# Reading a minibinder interface on a DUF4406 protein, swap by swap

The target, a DUF4406 domain-containing protein from Actinomycetaceae: MKDLDLFRNGEGYRDPTAYAALCHIDEPDYVPKALVYICSPYRGDTGANMRLAREFCATAVDAGYAPIAPHLLLTQFMDDDNPHQRHRAFGINKHLLQVCQELWVYEPRISHGMRQEITWARQLHKPIRFFNHDFQEVTQ

The starting binder, a 67-residue minibinder: GRRMSEAEADRLEDSAVEVADRMYDRDRANGLSEEESDERAYAIILEAEEIIAAANGMTIYELFQRN

The predicted pose of the binder on its target:
């Protein structure tokens, strides 16, 4: 880093910590490009599927998006093996999709539950984007 | 054949999703594996989409791209 002559050209900040804060005074807050619904499998090998969902979310964050993966969230306090609770979770998921701007789908494995989410996104006119096993978007 | 309206298509898909989910629950309760139960549920939704695509003179791929 080159010498910071601003301190030595007579303008002098008396406290380097205050100078650092002033240099950042107009930095914009991080604003994600969009809120995106992460659509990937859960049932079956749930451990592997949860790891997959976390990686997909991390990819979305790295790309500048705000991900929400309802099956990572709701399964912490709702029992997916209980049909009544699973049906209630479907209602919650549809509501969450309504507030998201896009649906991101893990294409290599599409369950009937994921198909339901794809159907909802189409009915709600949400953009649907498909991603391969390396989380690269599949283009047409 | 008469083209299916967007509202009619949405109602058919909603009904198919509901039936598919109930079949999934019944199949799991009857001892079918997760994979088999999922495949059977998926087939119901796919059949509904085939009906919609045919009613509009398009393939499922073309229908899927409508948004």

The site centres on a target helix carrying His112, Arg115, Gln116, Thr119, Arg122 and Gln123, with target Arg43, Arg86 and Phe90 nearby. The binder meets it mainly through the first two of its three helices. All structures and binding effects here are computed, not measured.

Each mutant is built on and compared with the best design so far, the parent sequence. Swaps are always in the binder, and the partners they touch are in the target.

## 1. Asp21Leu, Tyr24Ser, Asp38His and Phe64Tyr

On helix 1, Asp21 forms a salt bridge with target Arg86 and touches Phe90, while Tyr24 meets Arg43 and His112. Asp38 on helix 2 hydrogen-bonds to His112, and Phe64 on helix 3 rests on Arg115.

Computed binding goes down sharply, and no reliable pose emerges. Removing two acids from an arginine-rich site may be costly, but four simultaneous swaps hide the cause.

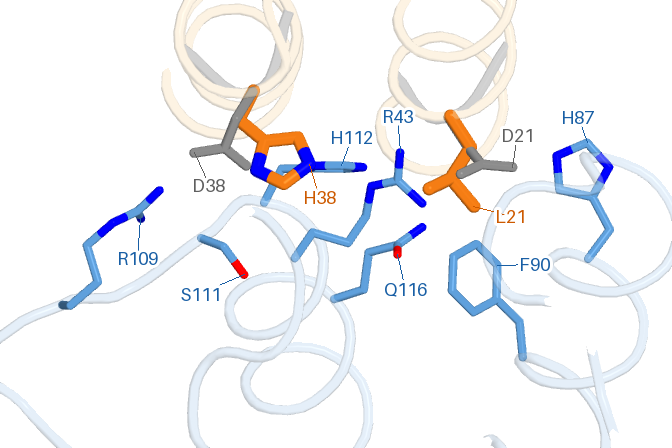
Asp38His and Asp21Leu, overlaid on the parent's pose near target Arg43, Phe90 and His112, with old side chains gray, new ones orange and target residues blue. In every panel, a dashed line is a polar contact in that particular model; the discussion ignores those that don't recur across predictions.

## 2. Asp21Glu and Tyr61Arg

Asp21 pairs with target Arg86, and Tyr61 on helix 3 only grazes Gln140.

The modelled interaction gets stronger, making this the parent sequence. Glu21 keeps Arg86 and Phe90, adds a salt bridge to Arg43 and hydrogen-bonds to His112. Arg61 just brushes Thr139, while binder Leu63 gains Arg122 and binder Phe64 leaves Arg115. Glutamate's longer reach is a plausible explanation, though neither swap is tested alone.

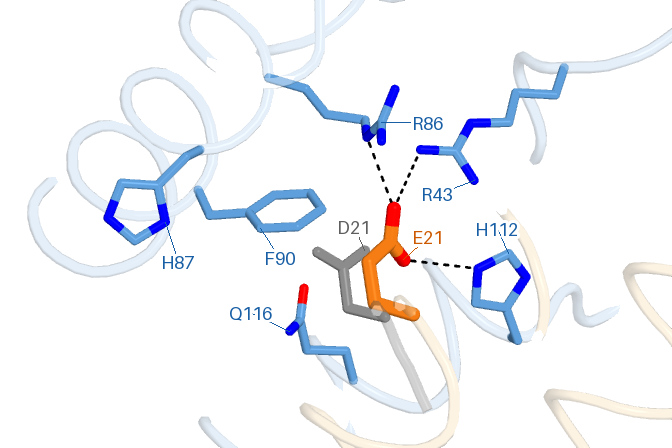
Asp21Glu with target Arg43, Arg86, Phe90 and His112.

## 3. Glu21Phe

Glu21 lies between target Arg43 and Arg86, also contacting Phe90 and His112.

The predicted effect is strongly negative, with no dependable placement of the binder. This swap is isolated, so the result belongs to it. A bulky ring with no hydrogen-bonding groups probably suits this polar spot poorly, despite the neighbouring Phe90.

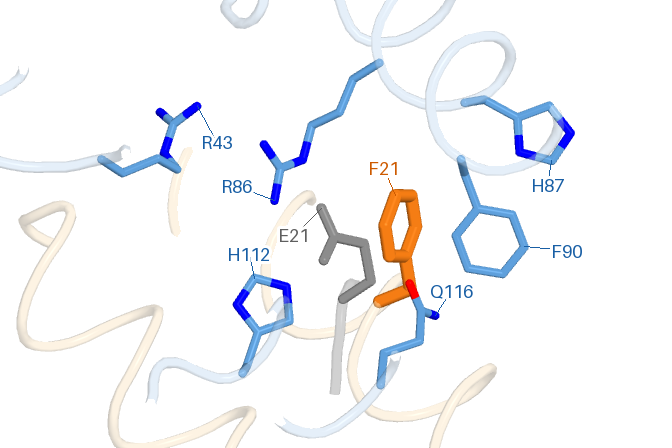
Glu21Phe beside target Arg43, Arg86, Phe90 and His112.

## 4. Asp10Asn

In this parent, Asp10 on helix 1 makes a salt bridge with target Arg122 and touches Gln123.

Computed binding is essentially unchanged, and Asp10 stays. Asn10 hydrogen-bonds to Arg122 and keeps Gln123, suggesting that a similarly shaped amide can stand in for the charge.

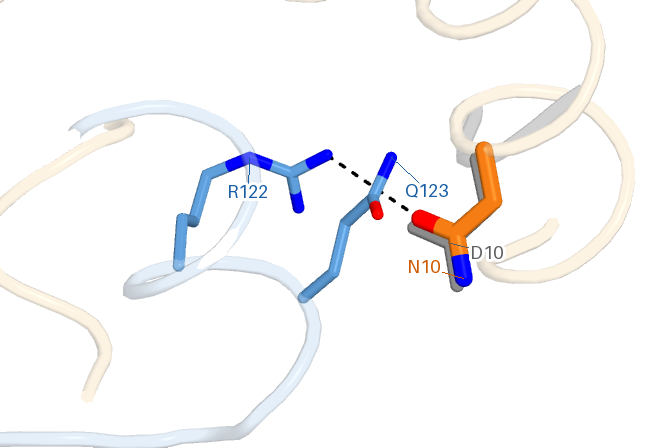
Asp10Asn with target Arg122 and Gln123.

## 5. Tyr42Ala and Phe64Met

Tyr42 on helix 2 spreads over target Ile110, Ser111, His112 and Arg115. Phe64 now sits against Ile118, Thr119, Arg122 and Ile128.

The modelled interaction holds about level, so the parent sequence stands. Ala42 touches only His112, while Met64 meets Ile118 and Phe130, and binder Gln65 also reaches Phe130. Either the tyrosine contributes less than its footprint suggests, or the swaps offset each other.

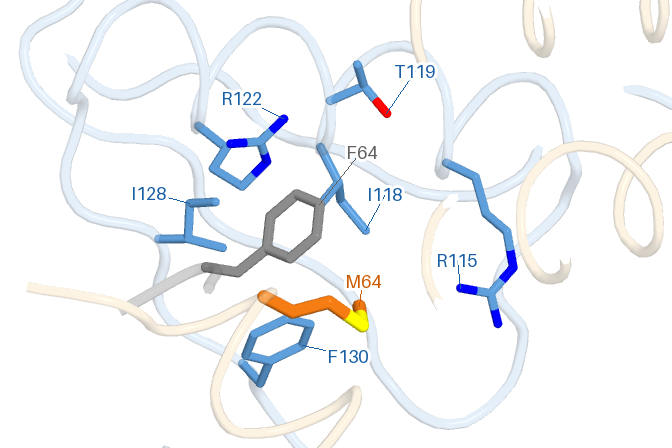
Phe64Met among target Ile118, Arg122, Ile128 and Phe130.

## 6. Asp38Thr, Ala41Thr, Arg61Asn and Leu63Gln

Asp38 hydrogen-bonds to both the backbone and side chain of target His112, which Ala41 also touches. Arg61 skims Thr139, and Leu63 leans on Arg122.

Here computed binding falls steeply, leaving no trustworthy pose. Threonine branches close to the backbone and could crowd His112 from either position, but the helix 3 swaps may share the blame.

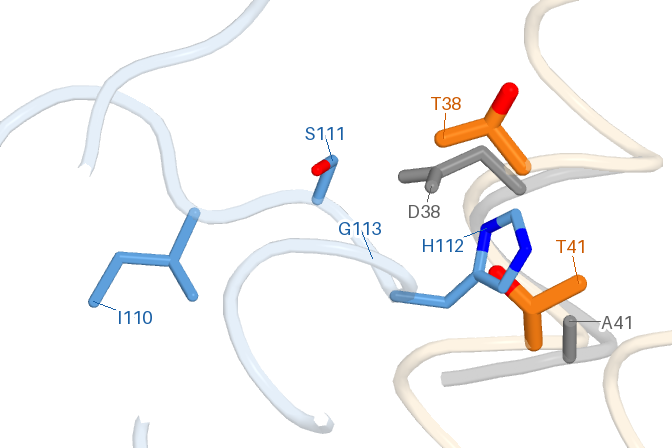
Asp38Thr and Ala41Thr, overlaid on the parent's pose by target Ser111 and His112.

## 7. Asp14Ser and Phe64Trp

Asp14 on helix 1 hydrogen-bonds to target Gln123. Phe64 contacts Ile118, Thr119, Arg122 and Ile128.

The predicted effect is negative. Ser14 keeps the Gln123 bond, Trp64 settles against Ile110, Arg115, Ile118 and Phe130, and binder Arg61 finds Glu107. However, binder Glu21 loses Arg43 and His112, and binder Glu13 loses Gln123. Those losses may outweigh the gains, though which swap causes them is unclear.

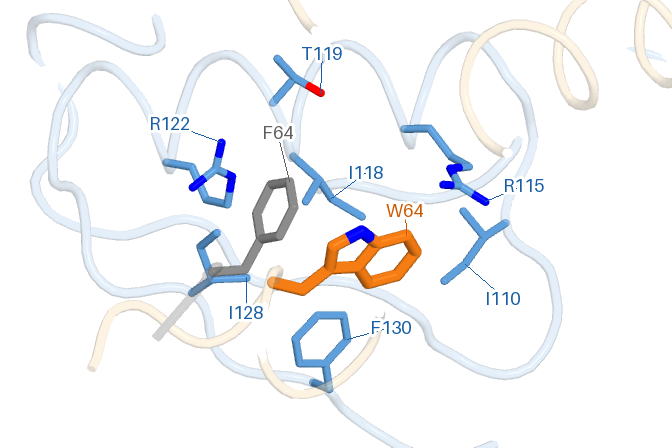
Phe64Trp with target Ile110, Arg115, Ile118 and Phe130.

## 8. Ile45Thr and Glu49Asn

Both positions are on helix 2. Ile45 lies against target Arg115, while Glu49 forms a salt bridge with it and hydrogen-bonds to Thr119.

The modelled interaction gets much weaker, and the binder's position becomes uncertain. Arginine offers a greasy stem and a charged tip, and this mutant probably takes support away from both.

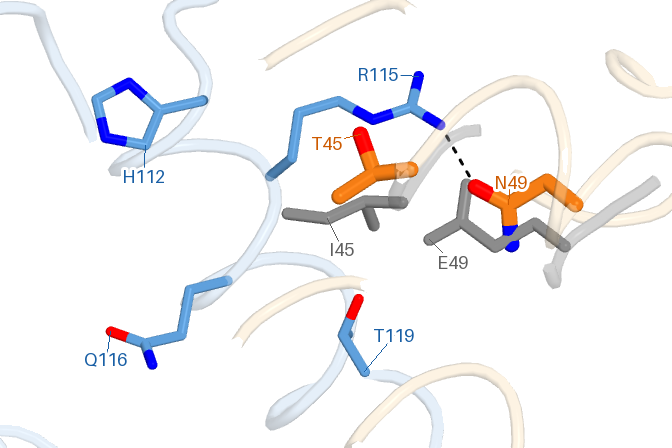
Ile45Thr and Glu49Asn near target Arg115 and Thr119.

## 9. Glu13Gln, Tyr42Ser, Ile60Val and Phe64Trp

Glu13 on helix 1 pairs with target Arg122 and contacts Thr119 and Gln123. Tyr42 covers the His112 region, Ile60 on helix 3 scarcely reaches Arg115, and Phe64 lies by Ile118 and Ile128.

Computed binding goes up, and all four swaps enter the parent sequence. Gln13 hydrogen-bonds to Thr119 and Arg122, Ser42 bonds to the His112 backbone, and Val60 has no lasting partner. Trp64 fits against Ile110, Ile118 and Phe130. Binder Arg61 gains a salt bridge to Glu107 and joins binder Gln65 on Phe130.

Helix 3 seems better seated on this hydrophobic patch. Still, mutant 7 also had Trp64 and the Glu107 bridge, so they do not guarantee a gain.

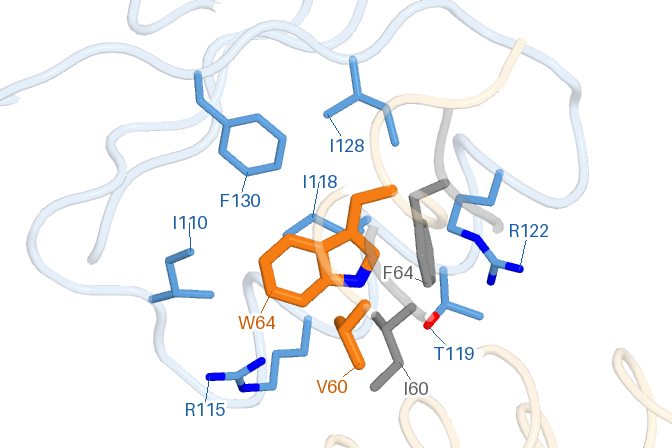
Phe64Trp and Ile60Val near target Ile110, Arg115, Ile118 and Phe130.

## 10. Asp14Leu and Arg61Leu

Asp14 hydrogen-bonds to target Gln123, while Arg61 pairs with Glu107 and lies on Phe130.

A large drop in computed binding follows. Leu14 touches Gln123 without bonding, Leu61 makes no stable contact, and binder Gln13 loses its Thr119 bond. Leucine's side chain cannot replace either polar interaction, which likely explains the decline.

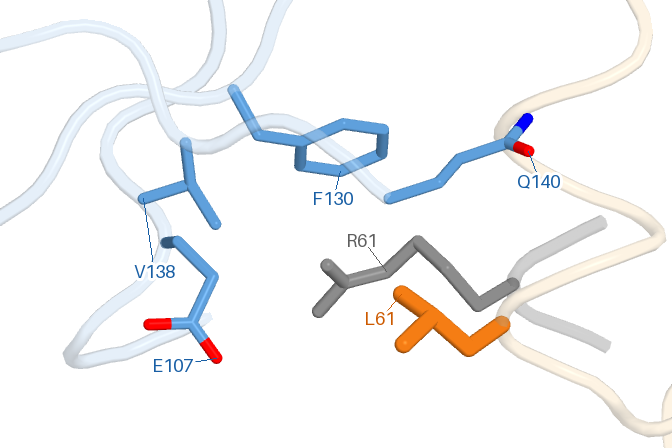
Arg61Leu with target Glu107, Phe130, Val138 and Gln140.

## 11. Asp10His and Asp38Glu

Asp10 currently touches target Gln123. Asp38 makes a salt bridge with Arg109, rests on Ser111 and hydrogen-bonds to His112.

The predicted effect is heavily negative. His10 retains Gln123, and Glu38 keeps the His112 bonds but loses Arg109. Binder Gln13 trades its bonds to Thr119 and Arg122 for Gln123. Either larger side chain might nudge the helices out of place.

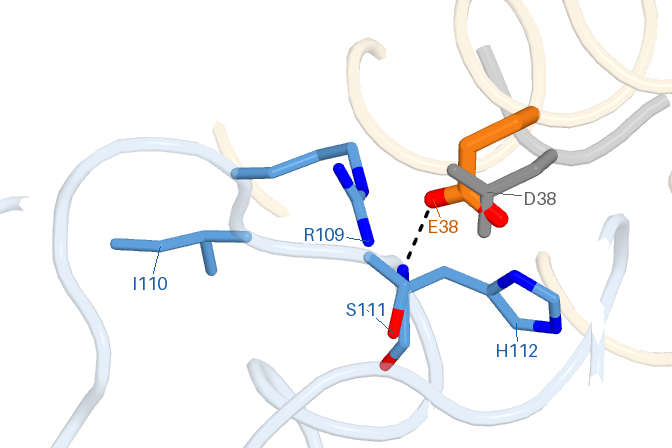
Asp38Glu beside target Arg109, Ser111 and His112.

## 12. Asp10Thr and Ser42Gln

Asp10 sits against target Gln123, and Ser42 bonds to the His112 backbone.

The modelled interaction weakens greatly. Thr10 still touches Gln123, and Gln42 reaches further, hydrogen-bonding to Arg115 and the Ile110 backbone. Meanwhile, binder Gln13 loses its Thr119 bond and binder Ile45 leaves His112. The contacts do not readily explain so large a loss.

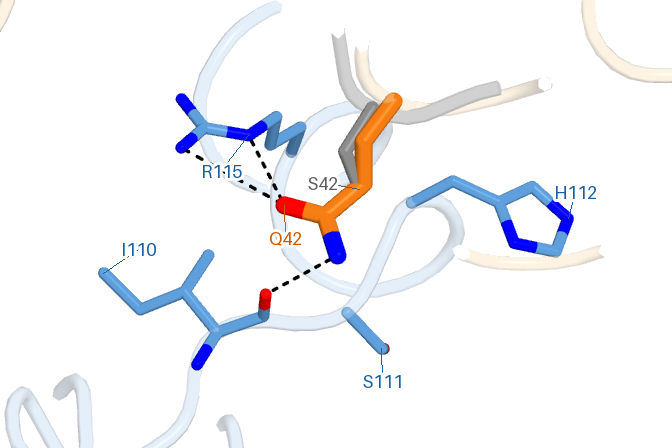
Ser42Gln with target Ile110, Ser111, His112 and Arg115.

## 13. Val17Ile and Leu63Phe

Val17 on helix 1 touches target Gln116, and Leu63 lies against Arg122.

Computed binding rises substantially, and this becomes the parent sequence. Ile17 spans Gln116 and Thr119, Phe63 stays on Arg122, and binder Gln65 gains a hydrogen bond to the Ile128 backbone. Isoleucine may fill a small gap, and an aromatic face can pair well with arginine, but the credit cannot be divided.

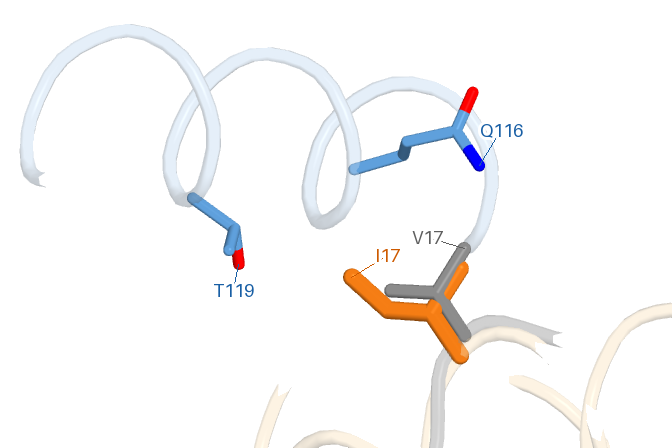
Val17Ile against target Gln116 and Thr119.

## 14. Asn67Phe

Asn67, at the binder's C-terminal tip, makes only glancing contact with target His125 and Lys126.

The predicted effect is positive, so Phe67 joins the parent sequence. It rests on Arg122, as binder Phe63 does. This lone swap earns the credit, probably by covering more of the arginine, perhaps with a cation–π contribution.

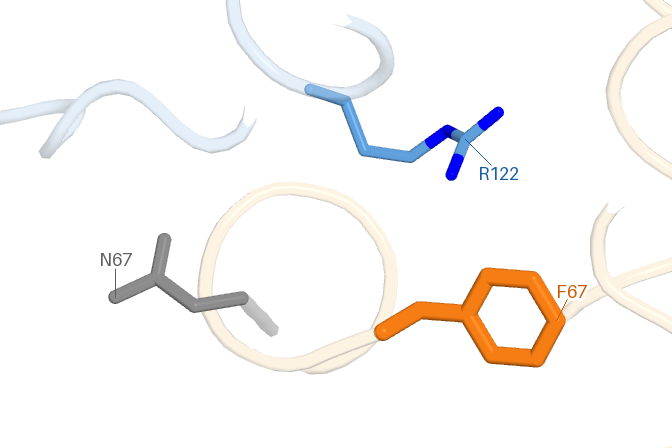
Asn67Phe at target Arg122, with the earlier binder overlaid on the mutant's pose.

## 15. Ala41Gln and Arg61Gln

Ala41 sits against target His112, and Arg61 engages Glu107 and Phe130.

Computed binding goes far down. Gln41 adds a hydrogen bond to His112, but Gln61 contacts only Gln140. Binder Glu34 comes away from Arg43 and Gly44, and binder Gln13 loses its Thr119 bond. The missing salt bridge, crowding at position 41, or both could be responsible.

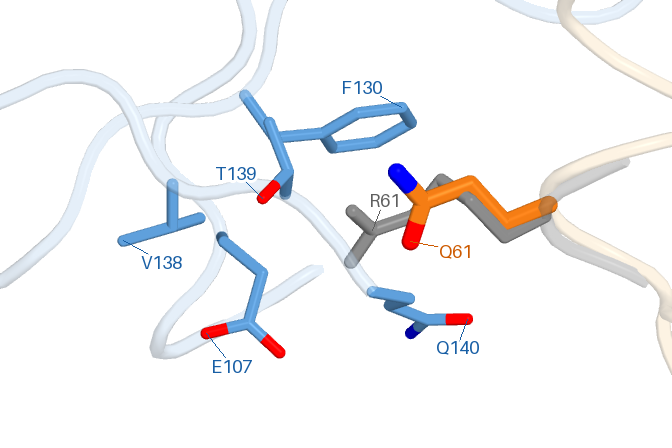
Arg61Gln near target Glu107, Phe130 and Gln140.

## 16. Asp38Tyr, Ile45Met, Arg61Gln and Phe67Leu

Asp38 bonds to target His112, Ile45 touches His112 and Arg115, Arg61 holds Glu107 and Phe130, and Phe67 covers Arg122.

The result is a far weaker modelled interaction, without a credible pose. Tyrosine is a poor mimic of a short acid, but with so many anchors altered, no single swap can be blamed.

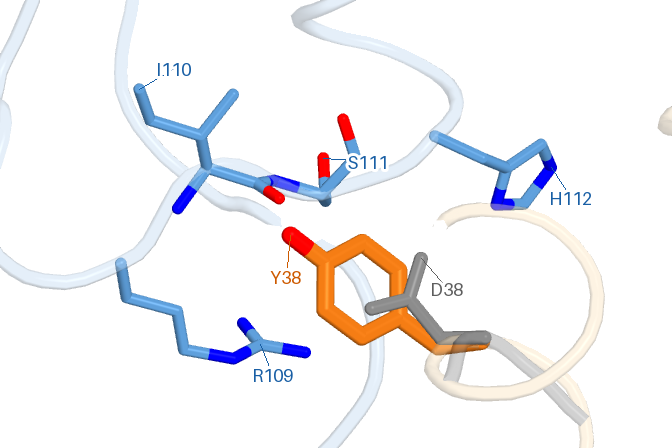
Asp38Tyr, overlaid on the parent's pose by target Arg109, Ser111 and His112.

## 17. Ala41Met and Glu49Leu

Ala41 lies close to target His112, and Glu49 forms a salt bridge with Arg115.

The predicted effect is severely negative, and no convincing complex forms. As in mutants 6 and 15, position 41 grows, and as in mutant 8, position 49 loses its charge. Either could account for the result.

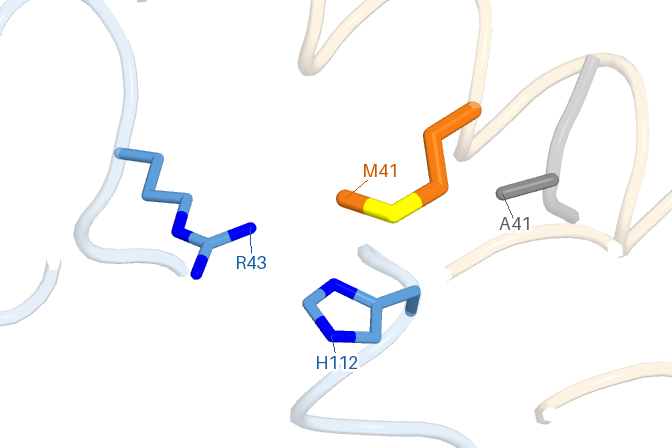
Ala41Met near target Arg43 and His112.

## 18. Glu21His

By now Glu21 has lost its salt bridges and only brushes target Phe90 and His112.

Computed binding hardly moves, and Glu21 stays. His21 hydrogen-bonds to Gln116. The charge appears dispensable in this parent, and histidine's polar ring may suit the spot better than phenylalanine did in an earlier one.

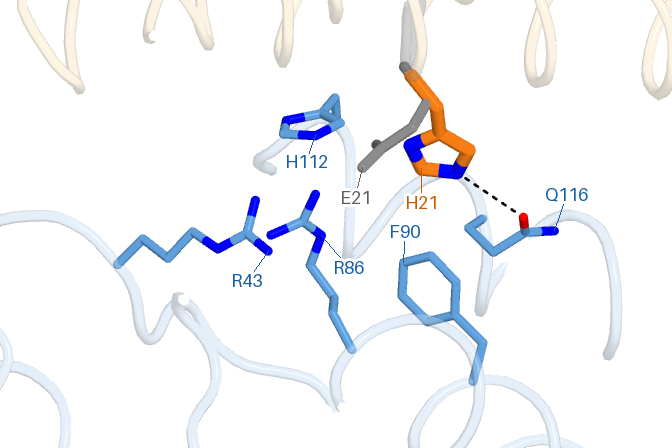
Glu21His with target Phe90, His112 and Gln116.

## The best design and what the target wants

The best design is mutant 14: GRRMSEAEADRLQDSAIEVAERMYDRDRANGLSEEESDERASAIILEAEEIIAAANGMTVREFWQRF

It carries Glu13Gln, Val17Ile, Asp21Glu, Tyr42Ser, Ile60Val, Tyr61Arg, Leu63Phe, Phe64Trp and Asn67Phe. Its predicted binding is far stronger than the starting binder's, and its modelled interface is confident.

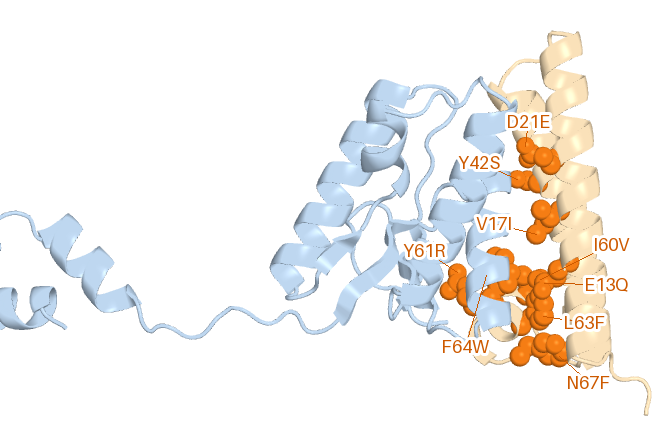
The whole final complex, with the target pale blue, the binder pale orange and side chains that differ from the start as orange spheres.

Around target His112, the predictions favor short side chains: Asp38 for hydrogen bonding, Ala41 and Ser42. For target Arg115, they favor hydrophobic Ile45 beside acidic Glu49. Along helix 1, they favor aspartate or asparagine at 10, Gln13 bonding to target Thr119 and Arg122, Asp14 facing Gln123, Ile17 against Gln116 and Thr119, and a polar residue at 21. Binder Tyr24 and Asp25 remain on target Arg43 and Arg86.

At the C-terminal end, the predictions favor Arg61 opposite target Glu107, Trp64 on Ile110, Ile118 and Phe130, and phenylalanines at 63 and 67 on Arg122. Of these, only Phe67 shows its benefit alone.

They disfavor phenylalanine at 21 and, on the less certain evidence of combined swaps, replacing Asp38, enlarging Ala41, or removing the charge at 49 or the established salt bridge at 61. An added hydrogen bond is no assurance of a predicted gain, especially when contacts slip elsewhere.